# Designing a nanobody against p53 and DNA damage-regulated protein 1

The target is p53 and DNA damage-regulated protein 1 from Polyphaga.

Target sequence: MSGDLDKSIIYLTEVEKLGQDILTQKETKLQLSNAQNKFREAYRALQDCHERKTWLKVGSVYVQLPVEECRGILKEEIDKVTIDIDNLYENIKDNVSKLRDLEHLPGIEGFRLKPMTGKEADAIHKAYGFK

Starting nanobody, numbered sequentially along the chain: EVQLVESGGGLVQAGGFLRLSCELRGSILSDYAMAWFRQAPGKEREFVAGMDSDTDYAEFVKGRFTISRDNAKSTVYLQMSSLKPEDTAIYFCARLIFLASEGGISLVQYWGRGTQVTVSS

Predicted structure:
């Protein structure tokens, strides 16, 4: 009796953890996508800049750099964010796959747990944006 | 579109004070670091005061100028006191974009049109 309850709690905890991880990863990916758009906007704005130099803050110090060096810094930042976005995309796919594997585990009904219903799966799919 | 609109400049006698305002339009102020710069005739633009999580001041204004913000009004302020003729300049508001992977580097992305401050002796 307590072993059946313990296995039910472990299953529900794993499902909730994966769901939380997916939501966190999607939120982080959205934040990075927004930052990338801001960096691209700044990159284009500096392309149209008539001045040869612009200002940047490094720690507590304000210095001037040539606009082309500042555009280079933005390009590097855009590239780093792109890599992070791609990594999050792959991690989200992995966690979605793990969640689906938990849905199809044999013997779950033997613990008085039901596999996720089609309606529950649809709600999770809609909430987490897979399939 | 992003716009920075400065106001509050004018003519003031030495020892006086002014408060400059900079309204950020088209963006959420709390998302950005902001700064004030100034440019006297025939001179290069120079940093005056900046604000992100902390405040920074150029040495020549320390103790006399204070930067602050009101996120509800989307406005950054520069409170200037003990003004000197050397403070005569066009004052510009700037919005910066933070580059997290560069250890706290921020770039000036947008400038306002500036507001004239003239301090008579």
């Amino acid at each position: 009796m307590s072993g059946d309850l313990d296995k039910s709690i472990i299953y529900l905890t794993e499902v909730e953890k994966l769901g939380q991880d997916i939501l966190t990863q999607k939120e982080t990916k959205l934040q990075l996508s927004n930052a990338q758009n801001k960096f691209r906007e700044a990159y284009r704005a500096l392309q149209d800049c008539h001045e040869r130099k612009t200002w940047l803050k490094v720690g507590s110090v304000y210095v001037q750099l040539p606009v082309e060096e500042c555009r280079g810094i933005l390009k590097e930042e855009i590239d780093k964010v792109t890599i992070d976005i791609d990594n999050l995309y792959e991690n989200i796919k992995d966690n979605v796959s793990k969640l689906r594997d938990l849905e199809h585990l044999p013997g779950i009904e033997g613990f008085r747990l039901k596999p996720m219903t089609g309606k529950e799966a649809d709600a999770i799919h809609k909430a987490y944006g897979f399939k | 579109e992003v716009q920075l609109v400065e106001s509050g400049g004018g003519l003031v006698q030495a020892g006086g004070f002014l408060r400059l305002s900079c309204e950020l339009r088209g963006s959420i102020l709390s998302d950005y670091a902001m700064a004030w710069f100034r440019q006297a005739p025939g001179k290069e633009r120079e940093f005056v005061a900046g604000m992100d999580s902390d405040t920074d001041y150029a040495e020549f204004v320390k103790g006399r100028f204070t930067i602050s913000r009101d996120n509800a009004k989307s406005t950054v302020y520069l409170q200037m006191s003990s003004l000197k003729p050397e403070d005569t300049a066009i004052y510009f508001c700037a919005r910066l974009i933070f580059l997290a992977s560069e250890g706290g580097i921020s770039l000036v992305q947008y400038w306002g049109r500036g507001t004239q401050v003239t301090v008579s002796s």

Every structure and every effect on binding described here comes from computation, and none from experiment.

## CDR3 along the target's helices and strand

Q: In round 1, the binder's Y110, a CDR3 residue that hydrogen-bonds to and rests against target E41, becomes histidine. What does Y110H do?

A: Computed binding stays about level, so the starting design remains the parent. H110 only grazes target E41 and A45, which suggests that the tyrosine's contacts add little.

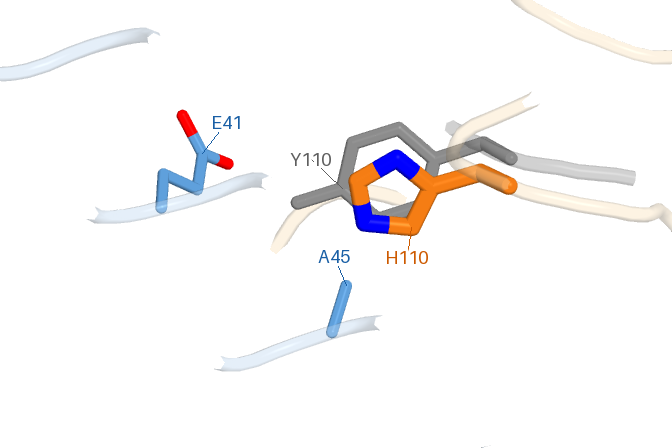
Y110H beside target E41 and A45, with the old side chain in gray, the new one in orange and target residues in blue. Dashes in these pictures mark polar contacts in a single prediction; the discussion ignores those that don't recur across predictions.

Q: Binder S106 in CDR3 forms a main-chain hydrogen bond with K57, on a target strand. How does S106A fare in round 2?

A: It scores about the same as the parent and is not kept. A106 makes the same bond, and binder G104 adds a backbone bond to target G59. The serine hydroxyl appears dispensable, as expected for pairing through the main chain.

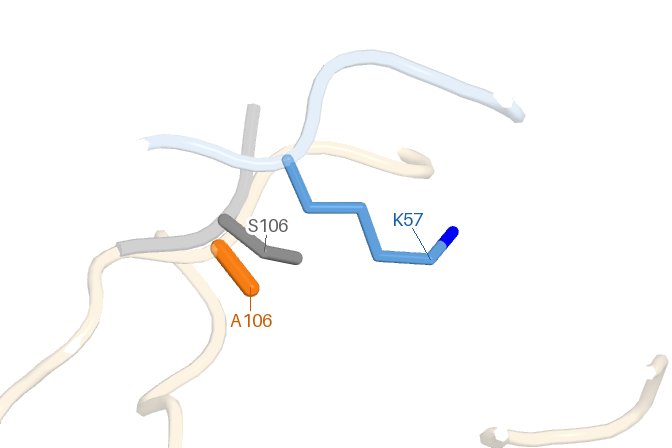
S106A next to target K57.

Q: Round 3 combines S101D, I105L and S106G in CDR3. In the parent, S101 hydrogen-bonds to target E77, I105 lies against target L56, and S106 pairs with the backbone of target K57. What follows?

A: No real change is predicted, and the parent stands. L105 and G106 preserve the old contacts, while D101 finds no stable partner, perhaps repelled by target E77. Elsewhere, binder A35 and L96 gain packing around target Y62, while binder I97 and L99 lose some on the helices. These shifts may offset each other.

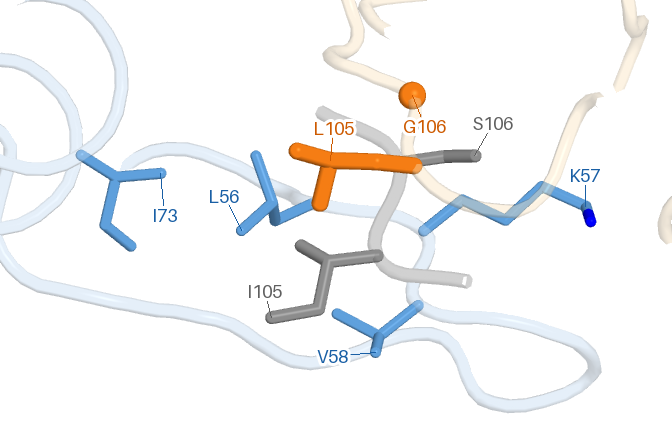
I105L and S106G with target L56, K57, V58 and I73.

Q: Round 4 brings S101R, E102S and Y110H. Binder S101 hydrogen-bonds to target E77, and Y110 to target E41. Binder E102 forms a salt bridge with target K80 but sits near the target's acidic E76 and E77. How does the trio compare with the parent?

A: The result is a large predicted gain, and this design becomes the parent. R101 lies along target E77, K80 and V81, makes backbone hydrogen bonds to E77 and K80, and forms a salt bridge with D84. S102 hydrogen-bonds to target E77 through both side chain and backbone, while H110 only brushes E41. Binder A100 also gains a backbone bond to target E77, and binder I105 reaches target I73.

Adding a positive charge and removing a negative one probably suits this acidic helix. Y110H was neutral alone, which points to the other two mutations, though their shares cannot be separated.

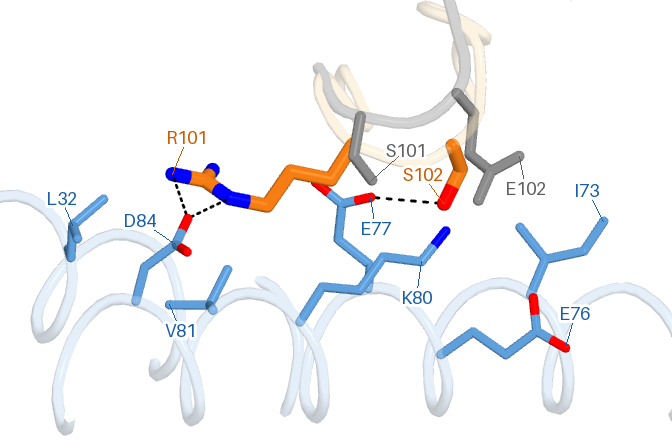
S101R and E102S among target residues including E76, E77, K80, V81 and D84.

Q: Round 5 tries L99K, A100R and S106Q in CDR3. Binder L99 nestles against target F39, L74 and E77, A100 has its backbone bond to E77, and S106 pairs with K57. What happens with two more positive charges near the acidic helix?

A: Computed binding goes down sharply, and the mutations are dropped. K99 holds no steady contact, R100 hardly reaches target F39 and E77, and Q106 keeps the backbone pairing. Binder R101 also loses its backbone bonds to target E77 and K80. Placing lysine on a largely nonpolar patch is a plausible cause, but no single mutation is isolated.

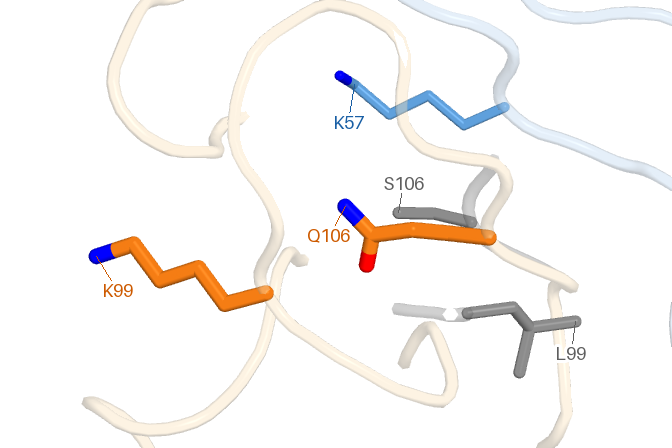
L99K and S106Q with target K57, the old binder overlaid on the new pose.

## The target strand around W55 and L56

Q: Binder V108 in CDR3 packs against target W55 and pairs with its backbone. What comes of V108A in round 6?

A: The mutation is computed to be favorable and is carried forward. A108 retains both interactions with target W55 and adds a backbone hydrogen bond to T54. Elsewhere, binder R95 forms a salt bridge with target E41, and binder I97 and Q109 settle against target A42 and L46, respectively. The smaller side chain may let the loop sit closer.

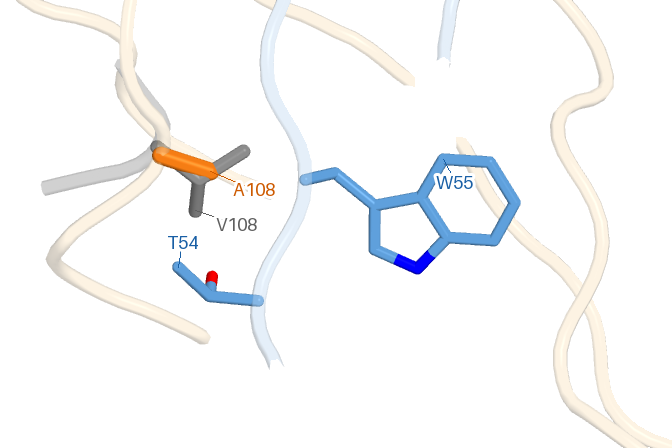
V108A beside target T54 and W55.

Q: Next door, binder L107 sits among target L56, C70 and L74. Round 7 puts an aromatic ring there with L107F. What is the effect?

A: The variant scores far below the parent and is set aside. F107 still touches target L56 and L74 and reaches L46, but loses C70, while binder H110 comes away from target E41. The broad, rigid ring probably fits this hydrophobic pocket less well than leucine.

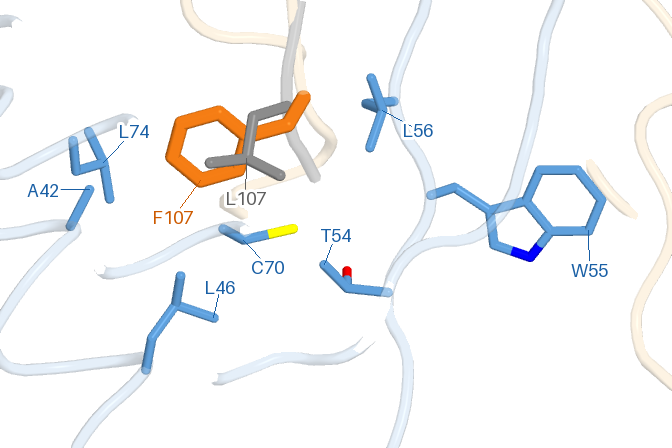
L107F among target residues including L46, L56, C70 and L74.

Q: Round 8 tests L107P, again replacing the binder leucine that contacts target L56, C70 and L74. How does proline do?

A: It is predicted to destabilize the complex severely, so leucine stays. No reliable pose emerges, leaving the new contacts unknown. Proline is shorter than leucine and may also distort the stretch that pairs with the target strand.

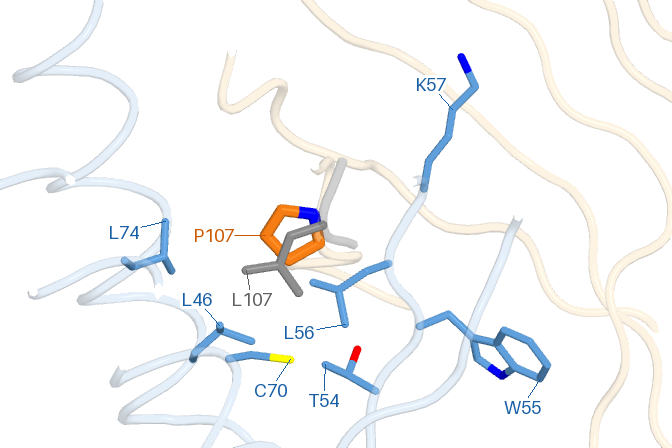
L107P with target residues including W55, L56, C70 and L74.

Q: Round 9 joins G50N in CDR2 with L107M and A108M. Binder G50 skims target Y62, L107 occupies the pocket of L56, C70 and L74, and A108 bonds to T54 and W55. What do the longer side chains bring?

A: They bring a large predicted loss, and none is retained. M107 keeps leucine's partners and adds target I73, M108 extends to target L56 and Y62, and N50 lightly touches target K57 and Y62. However, binder D56 loses target K57 and S60, and binder Q109 loses target L46. The added bulk may displace neighboring parts of the binder, though which mutation is responsible is unclear.

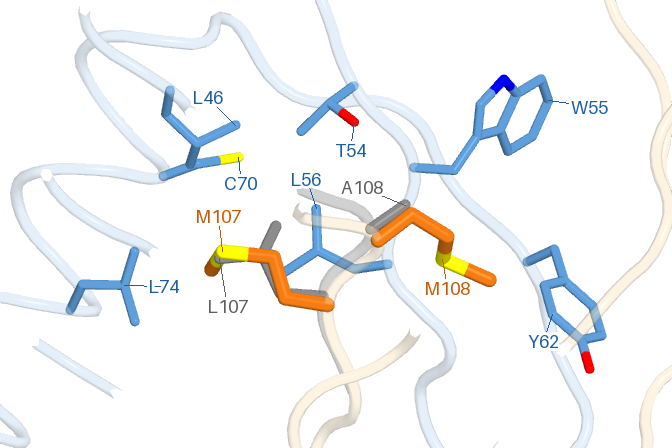
L107M and A108M with target residues including W55, L56, Y62, C70 and L74.

## The CDR3 turn beside target E77

Q: Binder A100 makes a backbone hydrogen bond to target E77. How does A100P turn out in round 10?

A: Computed binding goes up, making this the new parent. P100 loses the hydrogen bond and only skirts target F39 and E77, so the contacts do not explain the gain. Proline may hold the loop in a shape that suits the target.

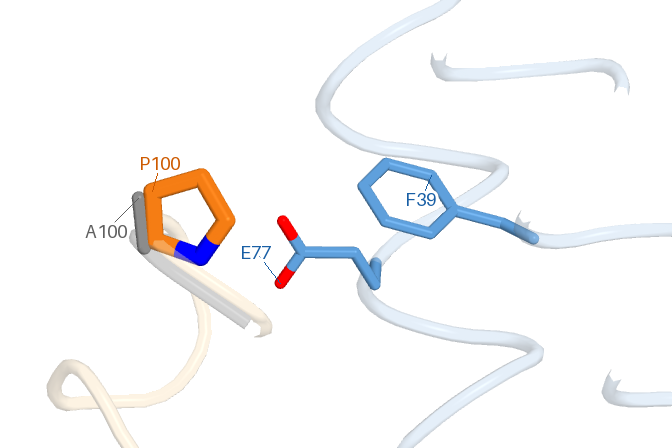
A100P near target F39 and E77.

Q: Binder S102 hydrogen-bonds to target E77 with both its backbone and its side chain. What does S102G do in round 11?

A: The change is computed to be unfavorable, and serine is kept. G102 makes only the backbone bond. The missing hydroxyl is the likely cost, perhaps along with a floppier loop.

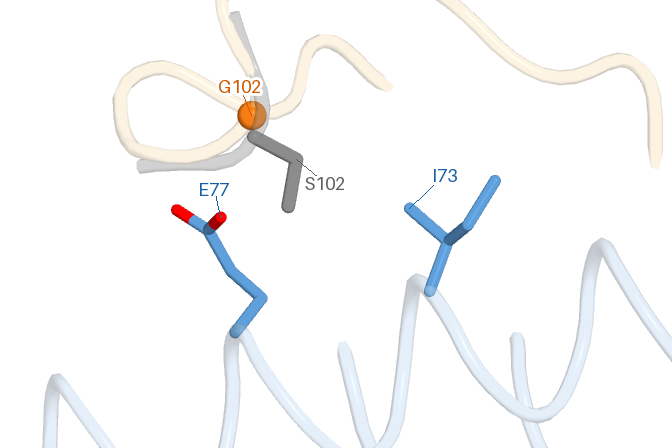
S102G with target I73 and E77.

## CDR2 and CDR3 around target L56 and K57

Q: Round 12 makes D56H in CDR2, with L96D and I105A in CDR3. Binder D56 forms a salt bridge with target K57 and touches S60, L96 grazes K57 and Y62, and I105 covers L56, V58 and I73. Where does this design land?

A: It scores well below the parent, by a wide margin, and is discarded. H56 hydrogen-bonds to and packs against target K57 without the salt bridge, D96 scarcely touches Y62, and A105 retains only L56. Binder L99 and Q109 also lose helix contacts, although binder Y32 gains target K38. Lost charge pairing and thinner hydrophobic packing could both contribute.

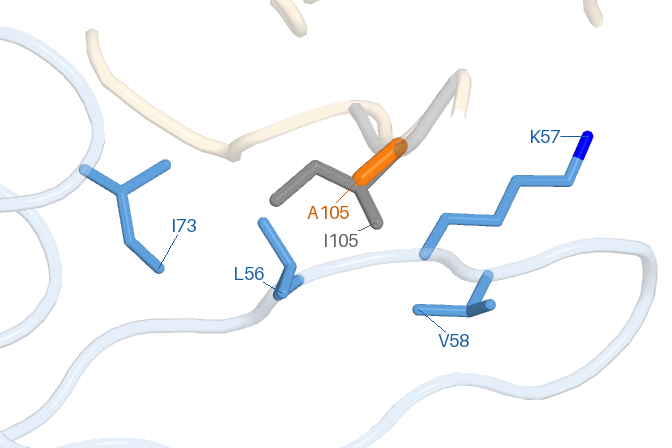
I105A with target L56, K57, V58 and I73.

Q: Round 13 returns to binder S106, the backbone partner of target K57, with S106I. How does a branched side chain fare?

A: The outcome is a predicted loss, and the parent is unchanged. I106 keeps the backbone bond and packs against target K57. Despite new contacts from binder Y32 and R45, binder D52 loses its salt bridge to that lysine, and binder D56 leaves target S60. Since alanine was tolerated here, isoleucine's bulk may be disturbing the contacts of CDR2.

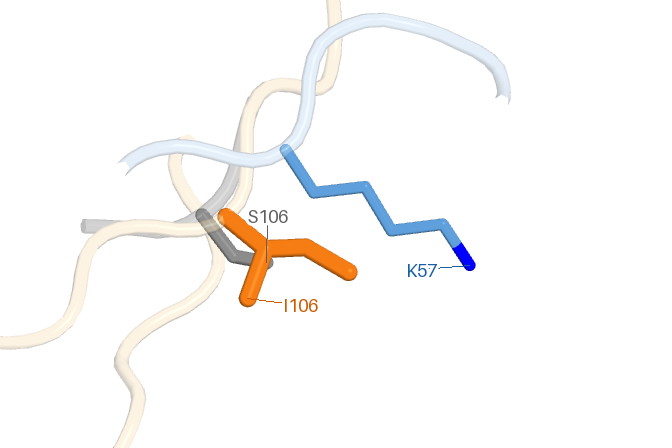
S106I beside target K57.

Q: Binder D52 in CDR2 forms a salt bridge with target K57. What does D52E change in round 14?

A: Computed binding hardly moves, so aspartate remains. E52 makes the same salt bridge, and the flexible lysine can probably accommodate either length of acid.

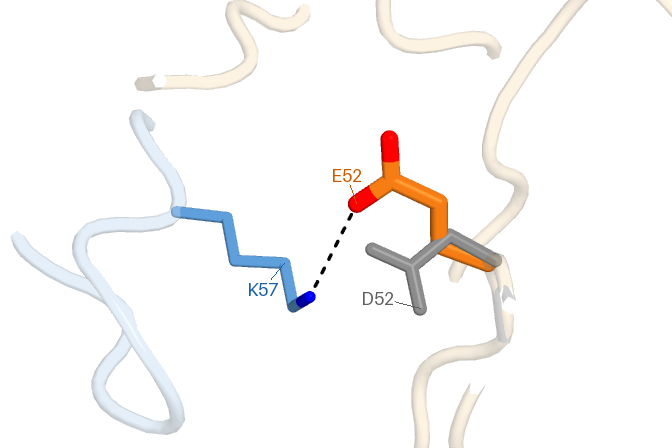
D52E next to target K57.

Q: Round 15 removes the side chain of binder L107, which packs against target L56, C70 and L74. What is the result of L107G?

A: Computed binding falls steeply, and the mutation is rejected. As with proline, no dependable pose is found. Glycine would leave the pocket empty, and the substitutions tried here together suggest that leucine's size and shape both matter.

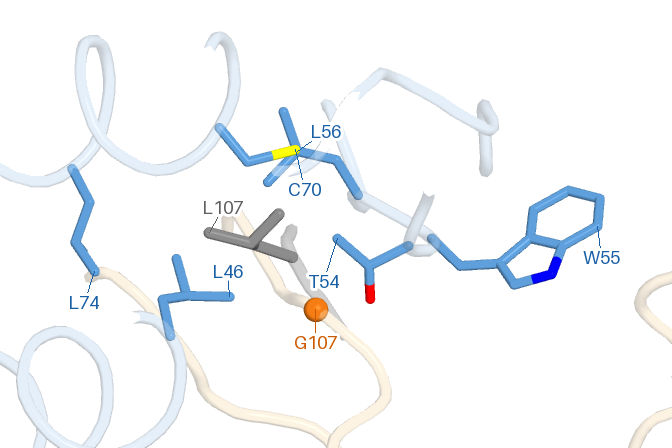
L107G with target residues including L46, L56, C70 and L74.

## What the target wants from a binder

The best design is the one from round 10, carrying A100P, S101R, E102S, V108A and Y110H. It scores far above the start, and its interface is predicted with confidence.

Its sequence: EVQLVESGGGLVQAGGFLRLSCELRGSILSDYAMAWFRQAPGKEREFVAGMDSDTDYAEFVKGRFTISRDNAKSTVYLQMSSLKPEDTAIYFCARLIFLPRSGGISLAQHWGRGTQVTVSS

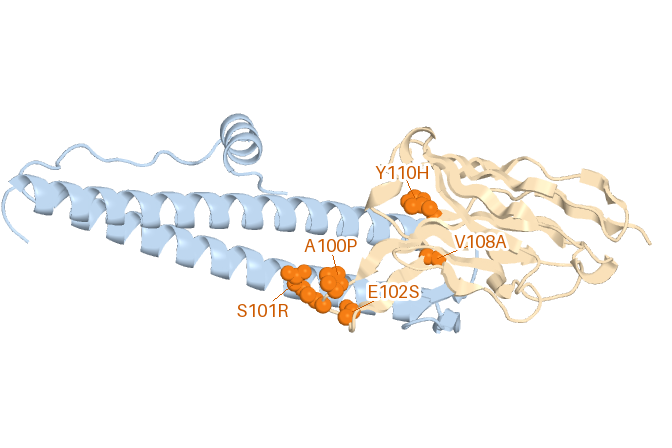
The whole final complex, with the target in pale blue, the binder in pale orange and side chains that differ from the start as orange spheres.

The predictions favor a CDR3 that pairs with the target strand at T54, W55 and K57 and places leucine at binder position 107, against target L56, C70 and L74. Small side chains suit the flanking binder positions: serine or alanine at 106, and alanine at 108. Binder I97, L99 and I105 extend the hydrophobic surface, while framework F37, F47 and W111 cover target W55 and Y62. These framework residues and I97 were never varied.

Along the target's acidic helix, the favored binder sequence is proline at 100, arginine at 101 reaching target D84, and serine at 102 bonding to target E77. Acids at binder positions 52 and 56 meet target K57, with either aspartate or glutamate serving at 52. Position 110 accepts tyrosine or histidine.

The predictions argue against phenylalanine, proline or glycine at binder position 107, isoleucine at 106 and glycine at 102. With less certainty, because they were tested only in combinations, they also discourage a charge at 96 or 99, trimming 105, enlarging 108 and removing the acid at 56.